The binder covered a face of β-strands on a DUF4189 domain-containing protein from Burkholderiaceae, along with the adjoining loops and the end of a helix. In the starting model, its long N-terminal loop ran along a strand edge, helix 3 lay across the face, and helix 1 met an aromatic side chain at the rim. Nothing was measured: the structures are predictions, and every binding outcome was inferred from them.

Target: MKWLAFLGTMIFAQAAFAQCAPGIPSAGNSGCIPPDRSNSPYYQGGQQTAPPPAVWADRWGAVVVDGKTGQAGLVTGRASRQDAIDAATHDCEKFGSAHCKLQLAYHNQCVAIGWGQDRFNTSSAPSLQEAESDAMNGCNRIATGCKIAYSACSFAERVR

Starting binder: GNNNNGGGDDDDDFDTNLSPEEQKKYMKILEDLEAVLGDYSAEALATIQELKASVRAGKADFIFYIALRDLVELADEVAAMRAAQ

A model of the two together, with the target as the first chain:
Amino acid sequence: MKWLAFLGTMIFAQAAFAQCAPGIPSAGNSGCIPPDRSNSPYYQGGQQTAPPPAVWADRWGAVVVDGKTGQAGLVTGRASRQDAIDAATHDCEKFGSAHCKLQLAYHNQCVAIGWGQDRFNTSSAPSLQEAESDAMNGCNRIATGCKIAYSACSFAERVR
Amino acid sequence: GNNNNGGGDDDDDFDTNLSPEEQKKYMKILEDLEAVLGDYSAEALATIQELKASVRAGKADFIFYIALRDLVELADEVAAMRAAQ
Repeated sequence: MKWLAFLGTMIFAQAAFAQCAPGIPSAGNSGCIPPDRSNSPYYQGGQQTAPPPAVWADRWGAVVVDGKTGQAGLVTGRASRQDAIDAATHDCEKFGSAHCKLQLAYHNQCVAIGWGQDRFNTSSAPSLQEAESDAMNGCNRIATGCKIAYSACSFAERVR
Repeated sequence: GNNNNGGGDDDDDFDTNLSPEEQKKYMKILEDLEAVLGDYSAEALATIQELKASVRAGKADFIFYIALRDLVELADEVAAMRAAQ
């Protein structure tokens, strides 16, 4: 008898915290229903036609460099991390390099290489400008005569 | 983002010297690229001539290899377009 009353009290208390605030359809609460759902208390009727949700595929890039000679392999738009690494390594080796080494694999963002006299920095960031700034700053901390020698983006691709 | 530093691990500048065999190899590649790209793009032709000058001087740095890679990719695209015509 006492255990049933205890469970009932706990259930009511937790249910009181499950409601969404108006205009915040999913604030990390599993009990909240977005207003664009037909079972939401904030649903504004059947006249709204939502497009199908976009489907995005990750797109990977990789930077592989021979630290002895500066030969490089550079790819974007690959379907997986390992495919990007394998493709960039093959690209680095195409002119006979023996010392190709992965510098960075990245996805859904941009990369830049800051190249100095004897050292380089490879940086990824959400935008090309940020990647170039980070690569230049990183290069300037470890080398002289730094310039951006490469930059590219590998953003997610809308596949539906 | 992420970042990574490279080069200089063994206290030396990059080895930018080309052996006589490497010079011969890269000159042939650049001549083949010129045959494909020389009448396609004035910018590509100018780049090819700059890379040839670097090879004749016995030097290739990171910028050389990036430009060479880009020219090979462009030549492959041009050859594919011409085959599709």

Each mutant was compared with its parent, the best design up to that point.

## Mutant 1: V72->D

The swap V72->D, in binder helix 3, was predicted to bind far better. Valine had only grazed the target's F95, whereas aspartate packed against it and formed a salt bridge with target K94, so charge pairing probably helped. The binder's loop also shifted: D9 gained packing and a backbone hydrogen bond with target G67, while G8 lost its backbone bond to target D118. This mutant became the parent.

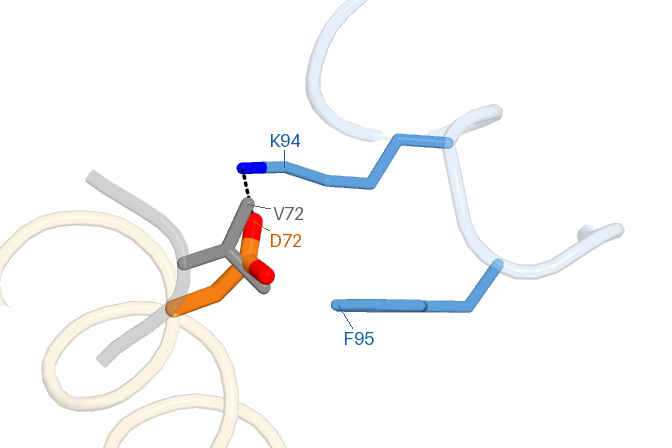
V72->D beside target K94 and F95, with the old side chain gray, the new one orange and target residues blue. Throughout, dashed lines are the polar contacts of just the one model drawn; the text follows the consensus of the predictions, so the two can differ.

## Mutant 2: D72->S

With D72->S, the modelled interface deteriorated sharply. Serine, short and uncharged, hardly reached target K94 and gave up both the salt bridge and the packing on F95. Polarity alone was apparently not enough, and aspartate stayed.

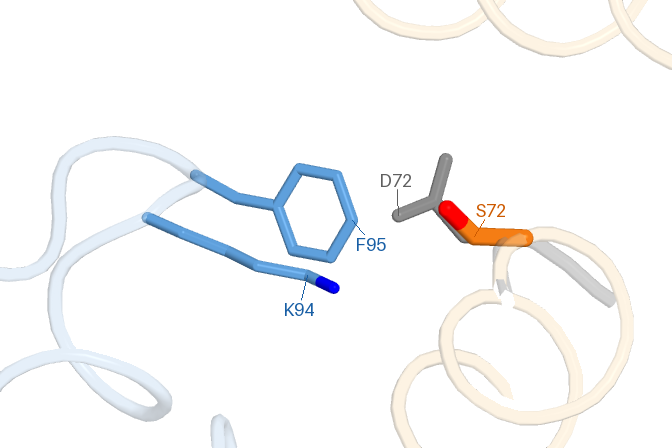
D72->S with target K94 and F95.

## Mutant 3: A60->S

A60->S, in the loop before binder helix 3, ranked worse. Neither residue made a lasting contact with the target, so there is no local explanation. Farther away, binder D9 lost its hold on target G67.

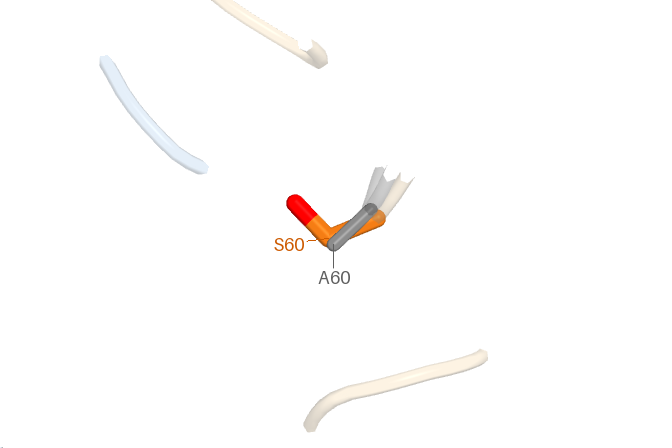
A60->S, with no target residue near enough to draw.

## Mutant 4: R69->K

The helix 3 swap R69->K was expected to reduce affinity. Arginine had formed a salt bridge with target D91, packed on target L74 and hydrogen-bonded to the L74 backbone. Lysine kept only the D91 contacts, suggesting that arginine's broad guanidinium group was needed to serve both partners.

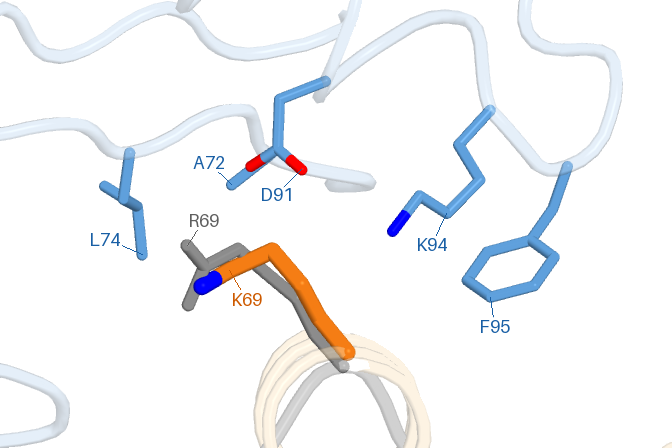
R69->K among target A72, L74, D91, K94 and F95.

## Mutant 5: Y26->V

Y26->V, in binder helix 1, was far inferior by the score. The tyrosine had rested against target F95, while valine found no consistent partner. It was probably too short to replace that aromatic contact, and new packing between binder Y65 and target F95 did not compensate.

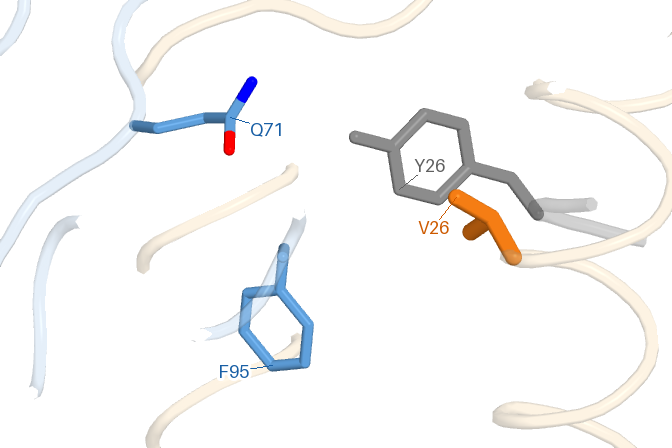
Y26->V near target Q71 and F95.

## Mutant 6: D15->L

The loop mutant D15->L was predicted to bind worse. Leucine preserved the backbone hydrogen bond with target K68 and even added packing on it. However, binder D9 lost target G67 and binder D13 stopped packing on target D118, so the cost may have been a disturbed loop.

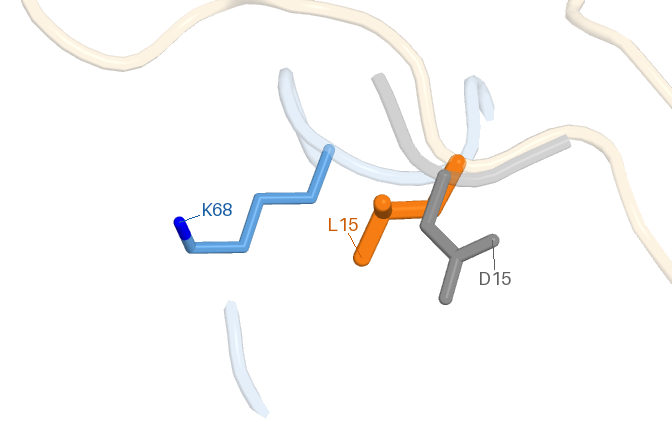
D15->L next to target K68.

## Mutant 7: D9->R

Reversing a charge in the same loop with D9->R ranked far worse. Aspartate had engaged target G67 and formed a salt bridge with target K101. Arginine lost both and lay against target R119 instead, plausibly trading an attraction for a repulsion.

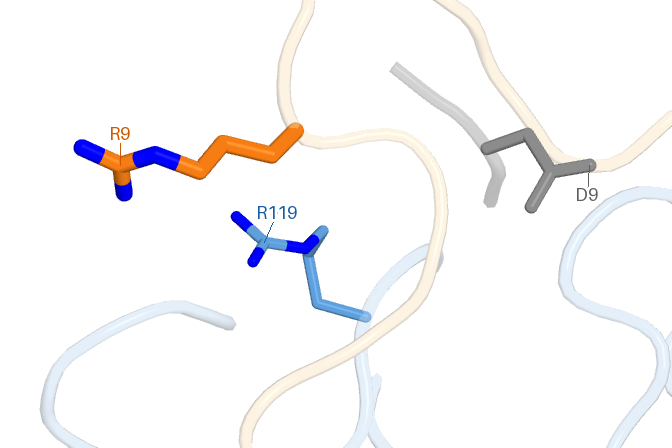
D9->R near target R119, with the old binder overlaid on the new pose.

## Mutant 8: F64->Y

F64->Y, in binder helix 3, was far inferior by the score. Phenylalanine had only brushed target W3, yet with one added hydroxyl the binder could no longer be placed reliably on the target. That leaves no trustworthy contacts to explain the drop.

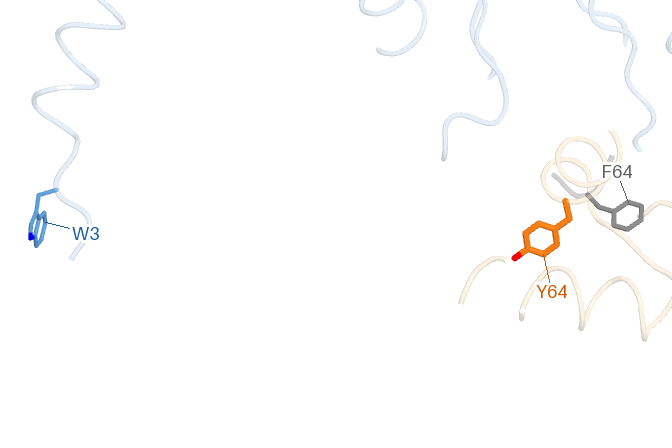
F64->Y with target W3.

## Mutant 9: D15->H

The modelled interface deteriorated with the loop swap D15->H. Like leucine, histidine retained the backbone bond to target K68 while binder D9 came away from target G67. Aspartate may support the loop's shape or suit the nearby lysine's charge, although it formed no salt bridge there.

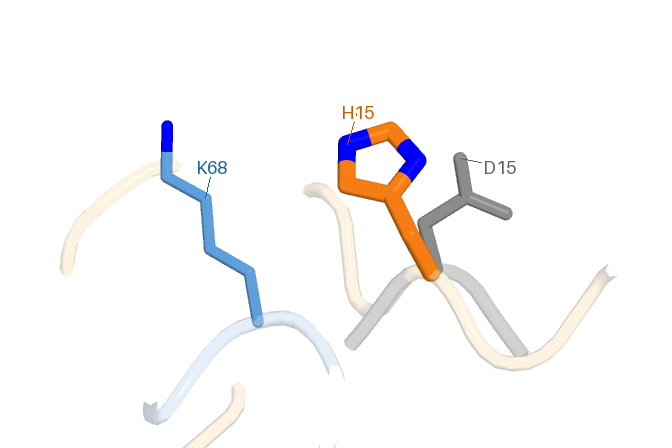
D15->H beside target K68.

## Mutant 10: D13->M

D13->M, also in the binder's loop, was expected to reduce affinity. Aspartate had packed on target D118 despite their like charges, whereas methionine settled on no target residue. Binder D9 also lost target G67 and K101, and these losses seem to have outweighed any relief from repulsion.

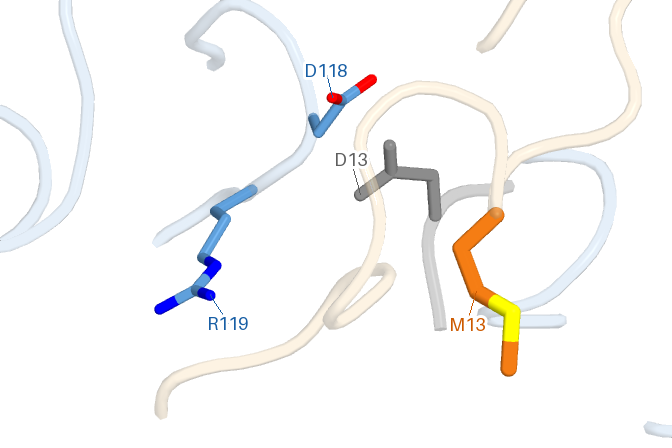
D13->M near target D118 and R119.

## Mutant 11: F14->W

Enlarging a ring in the binder's loop with F14->W ranked worse. Both residues packed on target G67, T69, G70, W115, D118 and F120, but tryptophan lost the hydrogen bond from its backbone to D118. The extra bulk found no new partner and may have nudged the loop out of position.

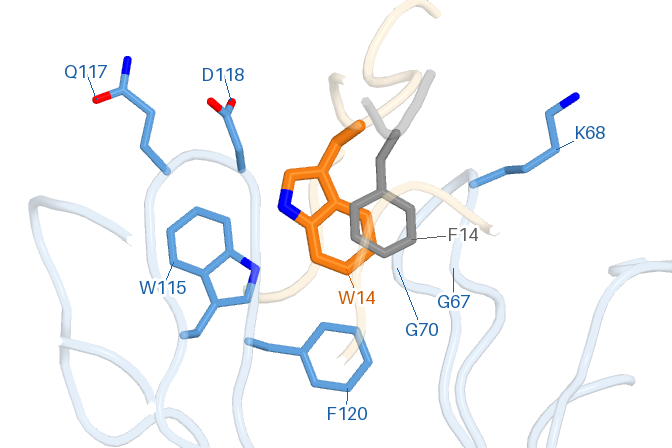
F14->W among target G67, K68, G70, W115, Q117, D118 and F120.

## Mutant 12: Y65->F

Y65->F, in binder helix 3, was predicted to bind worse. Tyrosine had packed on target Q71, and phenylalanine added T69 and G70. Meanwhile, binder D9 lost target G67 and binder F14 lost its backbone bond to target D118, so the extra packing perhaps came at the loop's expense.

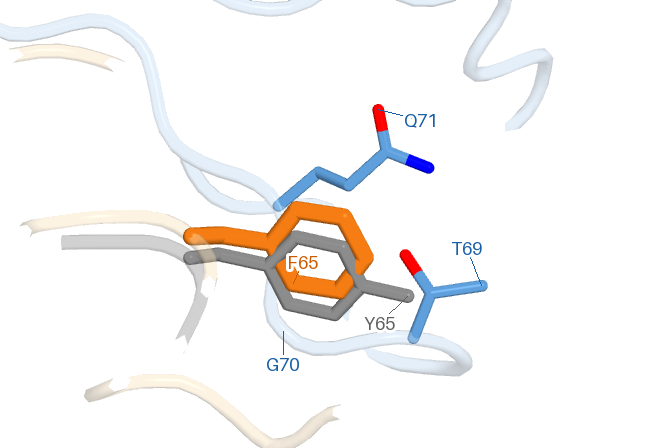
Y65->F with target T69, G70 and Q71.

## Mutant 13: F62->M

With F62->M, in binder helix 3, the modelled interface improved. Phenylalanine had touched target G70, A72, I113, W115 and A149. Methionine kept G70 and W115 and exchanged the others for V65 and F120, while binder I66 picked up target A149. A flexible hydrophobic chain may fit this patch better than a rigid ring. This mutant, still carrying D72, became the parent.

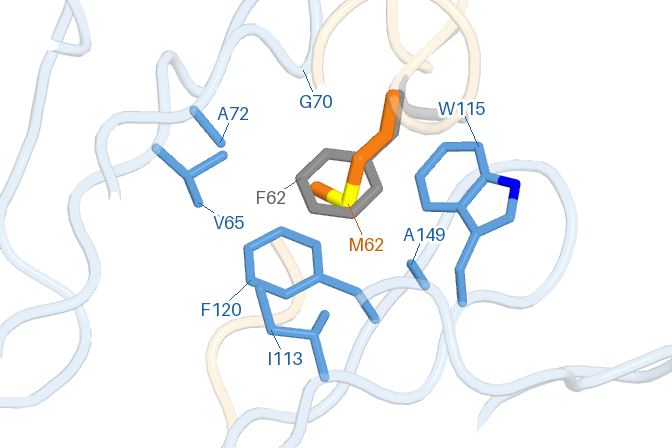
F62->M among target V65, G70, A72, I113, W115, F120 and A149.

## Mutant 14: G8->D

The loop swap G8->D left the ranking essentially unchanged. Glycine had no stable target contact in the parent, and aspartate only skimmed target R119, forming no salt bridge. The swap was not kept.

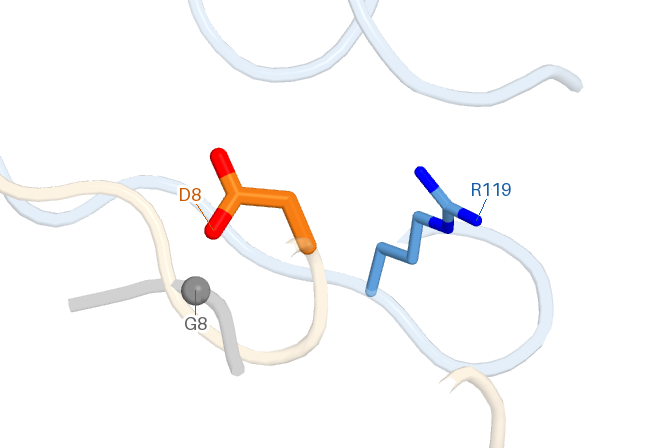
G8->D near target R119, with the old binder superimposed on the new pose.

## Mutant 15: T47->I

T47->I, in binder helix 2, was about level with the parent by the score. Neither side chain engaged the target consistently, which probably explains the indifference. Threonine stayed.

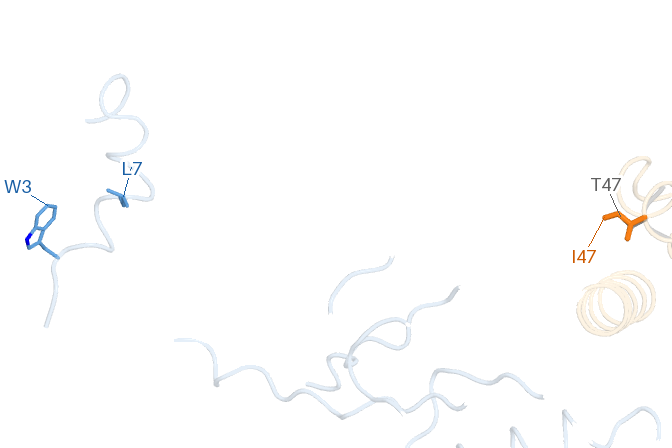
T47->I with target W3 and L7.

## The resulting design

The best design carried V72->D and F62->M. It ranked far better than the start, and its interface was predicted with confidence.

Final binder: GNNNNGGGDDDDDFDTNLSPEEQKKYMKILEDLEAVLGDYSAEALATIQELKASVRAGKADMIFYIALRDLDELADEVAAMRAAQ

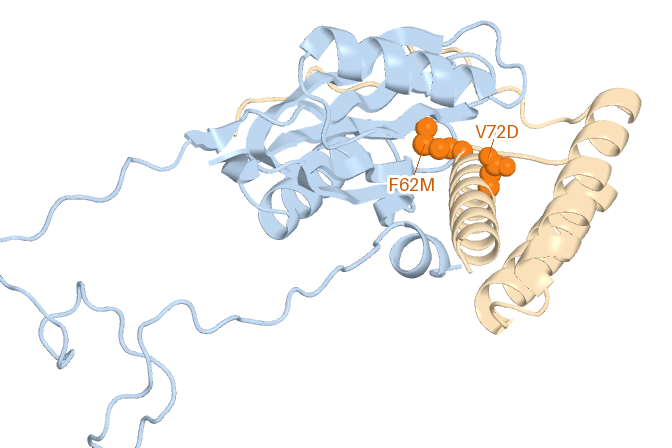
The whole final complex, with the target pale blue, the binder pale orange and the side chains changed by V72->D and F62->M as orange spheres.

The predictions favored two charged anchors on binder helix 3: aspartate at 72 facing target K94, and arginine at 69 spanning target D91 and L74. Target F95 was surrounded by binder Y26, I29, L68 and D72, with tyrosine strongly preferred to valine at 26. Over target W115 and F120, the favored binder residues were flexible methionine at 62 and phenylalanine, rather than tryptophan, at 14.

The models also favored keeping the binder's loop aspartates at 9, 13 and 15, along with A60, F64 and Y65. They argued against a positive charge at binder position 9, and against adding local packing at the loop's expense: every mutant that lost the contact between binder D9 and target G67 ranked below its parent, although that contact was never tested in isolation.